The target is a BON domain-containing protein from an unclassified Curtobacterium, and the sequence here may be just one domain of it. Its site combines a largely small or nonpolar stretch with a neighboring strand and several arginines.

Target sequence: MTDTHLQSLALAGVVASGLPNPLPASSARYTVPAVFNRRPEPMEAQAIVTSSVRNAMATAGYPEVTLEIADRRLLIGHTSLEELEQGLAEEIATVVDEISRNVAVEKQRRIDVAQGEAEDRDARAKEVTRAAERISFTPRGRA

Starting binder, a 94-residue minibinder: MKAYRYDNYILIEYKGKRLRLKASDDNGPVFKHPDVEINGKKFEIEIDYNENGRLNVYIWLEYDDGYSILYKSKELSSFEEAFEFIKKVLDELQ

Here is the predicted structure of the unmutated complex.
Amino acid sequence: MTDTHLQSLALAGVVASGLPNPLPASSARYTVPAVFNRRPEPMEAQAIVTSSVRNAMATAGYPEVTLEIADRRLLIGHTSLEELEQGLAEEIATVVDEISRNVAVEKQRRIDVAQGEAEDRDARAKEVTRAAERISFTPRGRA
Amino acid sequence: MKAYRYDNYILIEYKGKRLRLKASDDNGPVFKHPDVEINGKKFEIEIDYNENGRLNVYIWLEYDDGYSILYKSKELSSFEEAFEFIKKVLDELQ
Repeated sequence: MTDTHLQSLALAGVVASGLPNPLPASSARYTVPAVFNRRPEPMEAQAIVTSSVRNAMATAGYPEVTLEIADRRLLIGHTSLEELEQGLAEEIATVVDEISRNVAVEKQRRIDVAQGEAEDRDARAKEVTRAAERISFTPRGRA
Repeated sequence: MKAYRYDNYILIEYKGKRLRLKASDDNGPVFKHPDVEINGKKFEIEIDYNENGRLNVYIWLEYDDGYSILYKSKELSSFEEAFEFIKKVLDELQ
């Protein structure tokens, strides 16, 4: 059973209370806040705002859209509800899901490296201890 | 449950507990109270609102390591509805 603590990062919905009031005309651009299903970890937050994500968004047809993290919110700038509904929401969801998976893999890699280094230090310490135990200060002609 | 709205906070009285949801300057019109303990778990109640628009209530499950998971949420159209939703969630968590 997966603990909710291990939940993949995803967007849970639009923060309707954070939209402009009144909503601008359909041709206007504005910031749409979305809420995550959990607080993004630092590596996840950093990955979402990289130039590679901005480039991927531009290639997908959204060159002016910006992404910013505010704690448990994703601020989707220079967009509209219509644009999100027509495809941008799916694109962002896909990017966030990919980032969540990639960060999980990288975190595991760092854990594995750290464990290997700790094991190497422990093995070396045991070798040194055994070497020290073999040393005896016995005068010549005694034993 | 009784709930009272003031300029800078919301006071919720629930089963002998007093929850003071404070206004936040950093995120616009948001009232929140961290550290609501129920059955050994910590929650944060957050109300995000637009004075002439809709409200969003978020109930966050908080962990000691700073991990924060969305437990329940709902979009609502009045503070009265928001307080009813909060009561329902608190009753479920007992």

The binder mainly uses its sixth to eighth strands, facing target V15 to N21, V35 to R39, R72 and R73. All structures and binding effects here come from computer predictions, not experiments. Each step modifies the template, meaning the best design so far, and all substitutions are in the binder.

## Step 1: N52S, Y58L, S68D

Loop residue N52 makes a backbone hydrogen bond to target N21, Y58 rests on V35, and S68 bonds to R72 and the R39 backbone. Changing all three is predicted to be very harmful. No reliable complex emerges, and the blame can't be divided.

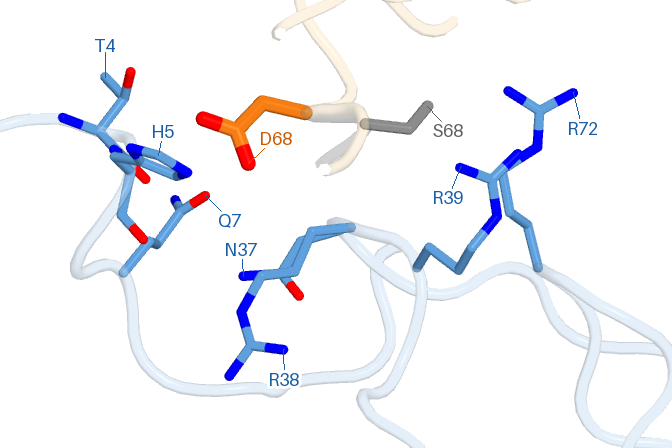
S68D overlaid on the template's pose near target R39 and R72, with the old side chain gray, the new one orange and the target blue. The close-ups each come from a single predicted structure, whose polar contacts are dashed; the text goes by what most predictions agree on, which may be fewer bonds.

## Step 2: N50D

N50, on strand 6, lies against target S17 and hydrogen-bonds to N21. With aspartate, the binder is predicted to bind more tightly, so this becomes the template. D50 only grazes those residues, but binder R54 now contacts N21 and bonds to the L19 backbone, so the benefit may be indirect.

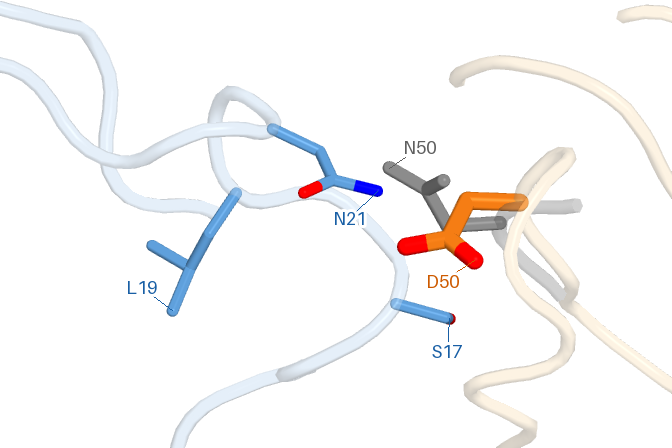
N50D beside target S17, L19 and N21.

## Step 3: R54M, Y58R, E75P

R54 touches target S17, L19 and N21, Y58 meets V35 and R73, and E75 rests on A16. The variant is predicted to bind much more weakly, with no dependable placement. Arginine facing R73 and proline within a strand are both plausible causes.

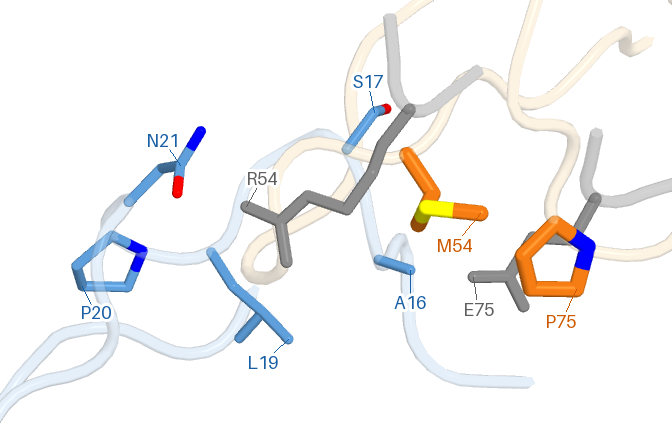
R54M and E75P superimposed on the template's pose near target A16, S17 and N21.

## Step 4: L55A

L55, on strand 7, only brushes target S17. Trimming it is predicted to be harmful. Alanine touches just as little, but binder E62 loses its salt bridge to R72, and G66 and S68 lose backbone bonds to R39. Despite new contacts elsewhere, leucine's bulk may be needed to support the sheet.

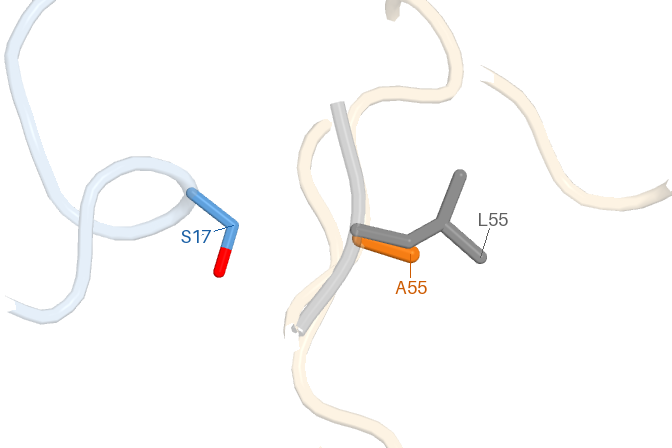
L55A near target S17.

## Step 5: D48Q, R54E, Y58F

D48 forms a salt bridge with target R73 and a backbone bond to S17, R54 reaches S17, L19 and N21, and Y58 covers V35 and R73. The trio is predicted to be helpful and carries forward. Q48 hydrogen-bonds to both former partners, E54 settles against A16 and S17, and F58 adds V15. Removing tyrosine's hydroxyl may suit this valine patch, though no substitution can be credited alone.

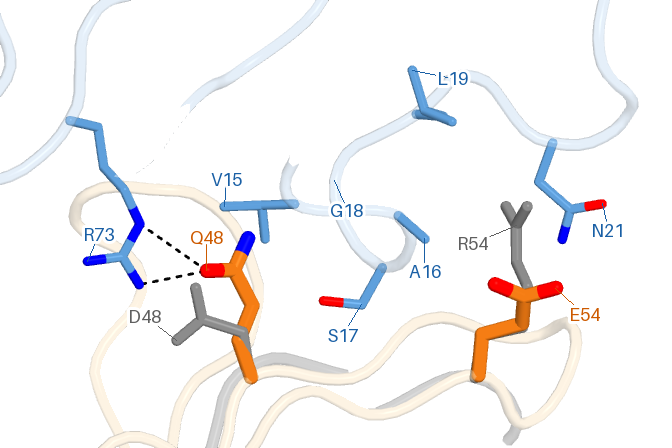
R54E and D48Q with target A16, S17 and R73.

## Step 6: E46D, D50Y, L70F

E46 pairs with target R72 and R73, D50 touches S17, and L70 bonds backbone to backbone with N37. Together these substitutions are predicted to be severely harmful, leaving no trustworthy pose. The shorter acid may fall short of the arginines, or the new rings may crowd the interface.

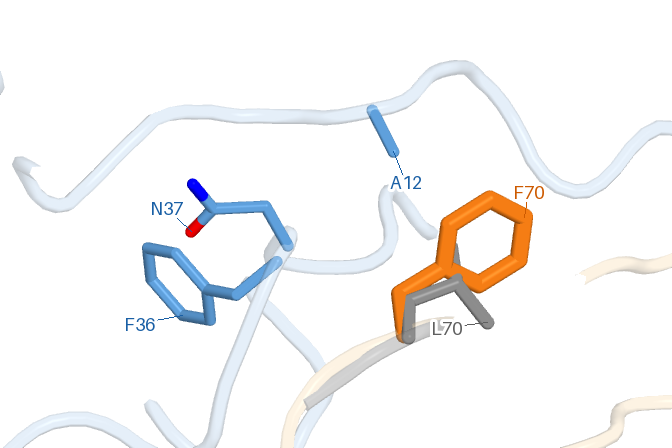
L70F near target A12, F36 and N37.

## Step 7: E62I, G66D, Y67E

E62 now has no steady target contact, loop residue G66 makes a backbone bond to target R39, and Y67 leans on H5. This version is predicted to bind more tightly and becomes the template. I62 stays free of the target, D66 keeps the bond, and E67 skims R39. Binder N52 and N56 regain bonds to N21 and A16, while S68 loses its R39 bond. Extra negative charge near R38 and R39 may help, although no new salt bridge appears.

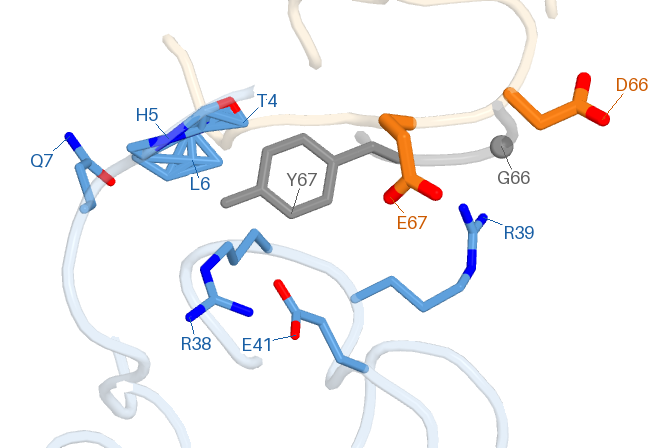
Y67E and G66D near target H5, R38 and R39.

## Step 8: E46K, N52D, N56D

E46 bridges target R72 and R73, N52 bonds to N21, and N56 touches V15 while hydrogen-bonding to A16 and S17. Far weaker binding is predicted, and the complex has no convincing arrangement. Lysine facing two arginines is a natural suspect, but isn't tested alone.

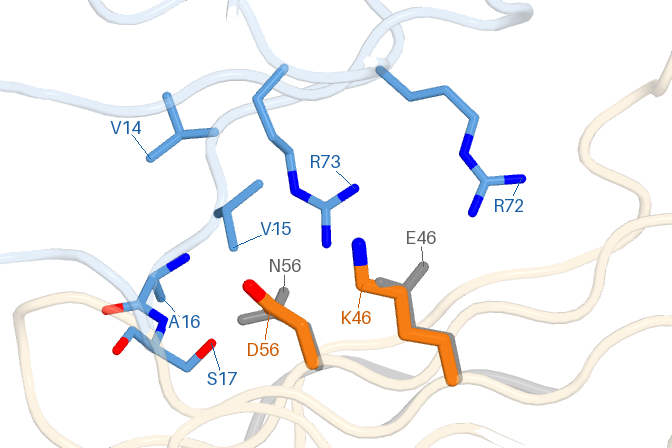
N56D and E46K placed on the template's pose near target A16, S17, R72 and R73.

## Step 9: F58M

F58 sits across target V15 and V35. Methionine here is predicted to be harmful. It keeps V35 and reaches R73 but gives up V15, suggesting that a flat ring covers this patch better than a flexible chain.

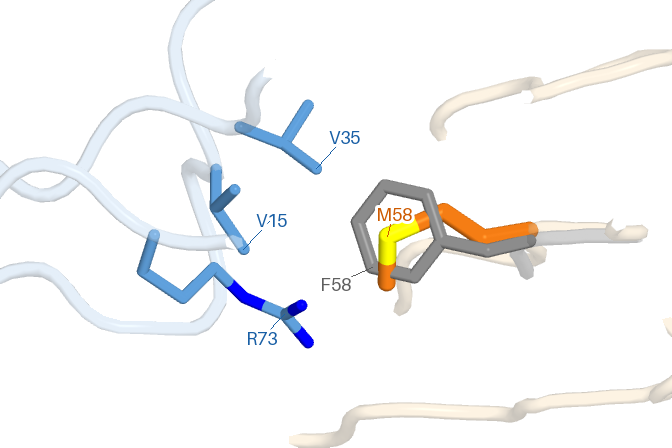
F58M with target V15, V35 and R73.

## Step 10: E44L, D50R, N56D

E44 pairs with target R72, D50 by now hydrogen-bonds to N21, and N56 holds V15 through S17. The combination is predicted to bind more weakly. D56 preserves its contacts and R50 finds the L19 and P20 backbone, but both L44 and E46 are left without an R72 salt bridge. That loss probably contributes.

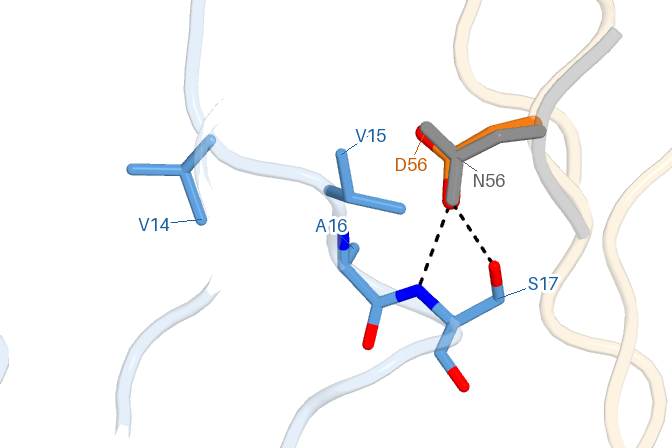
N56D against target V15, A16 and S17.

## Step 11: Q48H

Q48 hydrogen-bonds to target R73 and, through its backbone, to S17. Histidine is predicted to be harmless but no improvement, so the template stays. H48 trades R73 for contact with V15 and another bond to S17, apparently an even exchange.

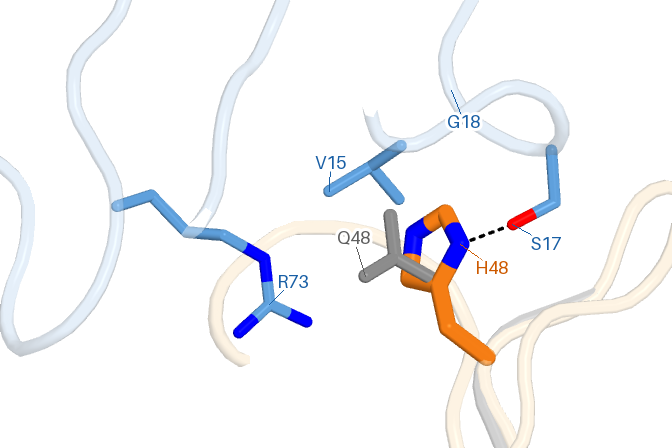
Q48H among target V15, S17 and R73.

## Step 12: N27L, D50N, L55A

Loop residue N27 rests on target R73, D50 bonds to N21, and L55 is marginally in touch with S17. The prediction is that this set is harmful. L27 keeps R73 and A55 remains peripheral, while N50 loses the N21 bond. The result agrees with the earlier single changes at 50 and 55, leaving L27's effect unknown.

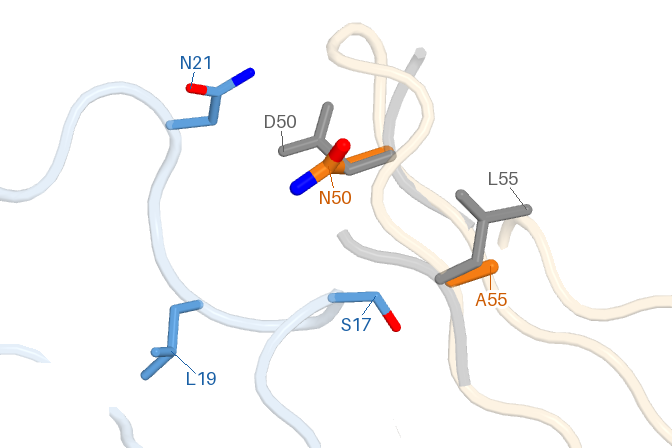
D50N and L55A near target S17 and N21.

## Step 13: E44Y, Q48Y, S68Q

E44 and S68 both engage target R72, and Q48 links S17 and R73. Replacing them is predicted to be highly harmful, with no credible pose. Disturbing three arginine partners at once may be the reason.

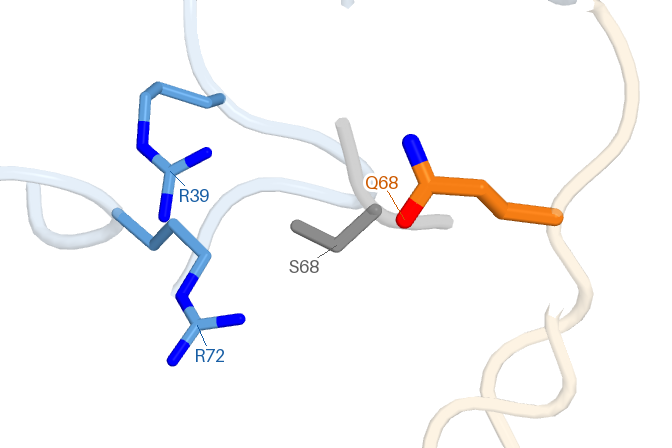
S68Q overlaid on the template's pose beside target R39 and R72.

## Step 14: Q48Y

Here only Q48, with its bonds to target S17 and R73, changes. The design is predicted to bind much more weakly. Y48 lies on R73 but makes neither bond, binder E46 loses R73, and D50 loses its N21 bond. The large ring probably displaces the strand, and could alone account for step 13.

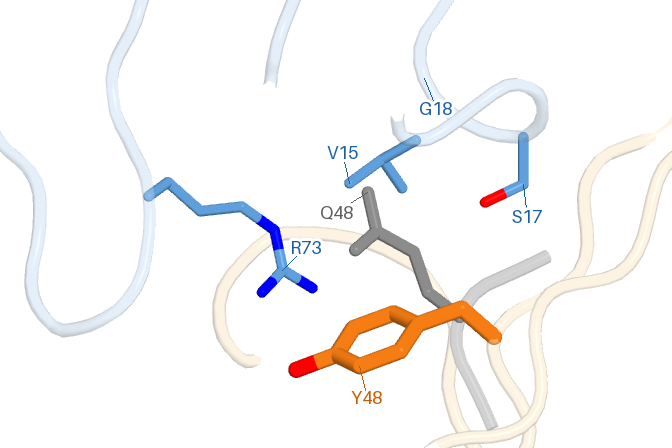
Q48Y near target S17 and R73.

## Step 15: Q48N

This shortens the same partner of target S17 and R73 by one carbon. It is predicted to be very harmful. N48 keeps both bonds, and only binder N52's backbone bond to N21 disappears, so the contacts don't explain so large a drop. The similarly short aspartate was workable earlier, perhaps thanks to its charge.

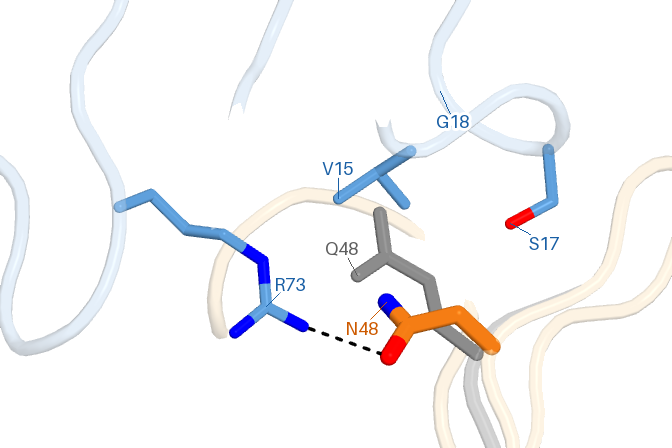
Q48N with target S17 and R73.

## Step 16: D50K

D50 touches target S17 and bonds to N21. With lysine, weaker binding is predicted. K50 bonds to the A16 and L19 backbone instead, and binder N52 loses its N21 bond. As with R50, a long positive side chain seems a poorer fit despite its new hydrogen bonds.

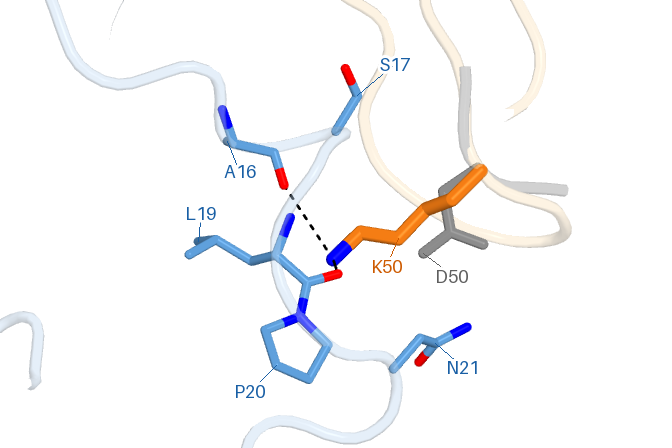
K50 replacing D50 near target A16, L19 and N21.

## Step 17: R5K, Q48N, N52L

Binder R5, on strand 1, has no lasting target contact, Q48 bonds to target S17 and R73, and N52 bonds to N21. The variant is predicted to bind far more weakly. K5 stays away, N48 keeps its bonds, and L52 merely rests on N21. Q48N may be sufficient explanation, given step 15.

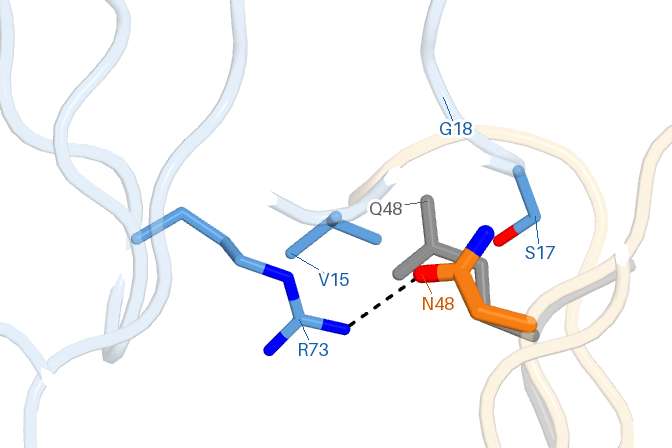
Q48N beside target V15, S17 and R73.

## What this target wants

The best design comes from step 7 and carries D48Q, N50D, R54E, Y58F, E62I, G66D and Y67E. It is predicted to bind much more tightly than the start, with a confidently modelled interface.

Final sequence: MKAYRYDNYILIEYKGKRLRLKASDDNGPVFKHPDVEINGKKFEIEIQYDENGELNVFIWLIYDDDESILYKSKELSSFEEAFEFIKKVLDELQ

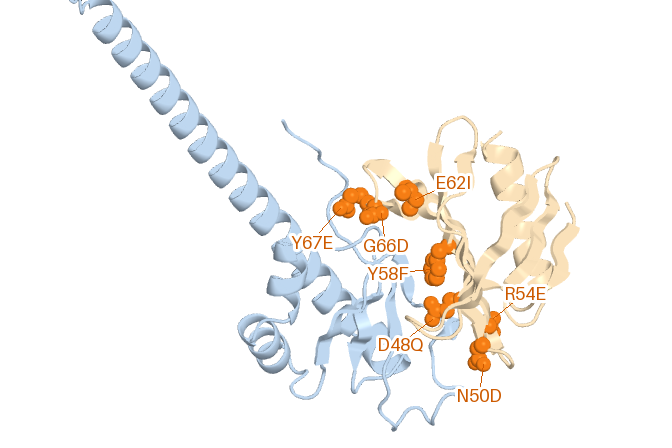
The final complex, target pale blue and binder pale orange, with side chains changed from the start as orange spheres.

The predictions favor an acidic face with an aromatic center. Binder E44 and E46 pair with target R72, and E46 also with R73. F58 covers V15 and V35, with W60 alongside on V35 and R72. N56 hydrogen-bonds to A16 and S17, D50 and N52 hold N21, and the backbones of L70 and D66 secure N37 and R39.

Single substitutions give the firmest guidance: glutamine or histidine at 48, aspartate at 50, phenylalanine over methionine at 58, and leucine over alanine at 55, even though that residue hardly meets the target. Acids at 54, 66 and 67 are supported only within groups. The predictions argue against tyrosine or asparagine at 48, lysine at 50 and, less directly, removing the glutamates that face the target's arginines.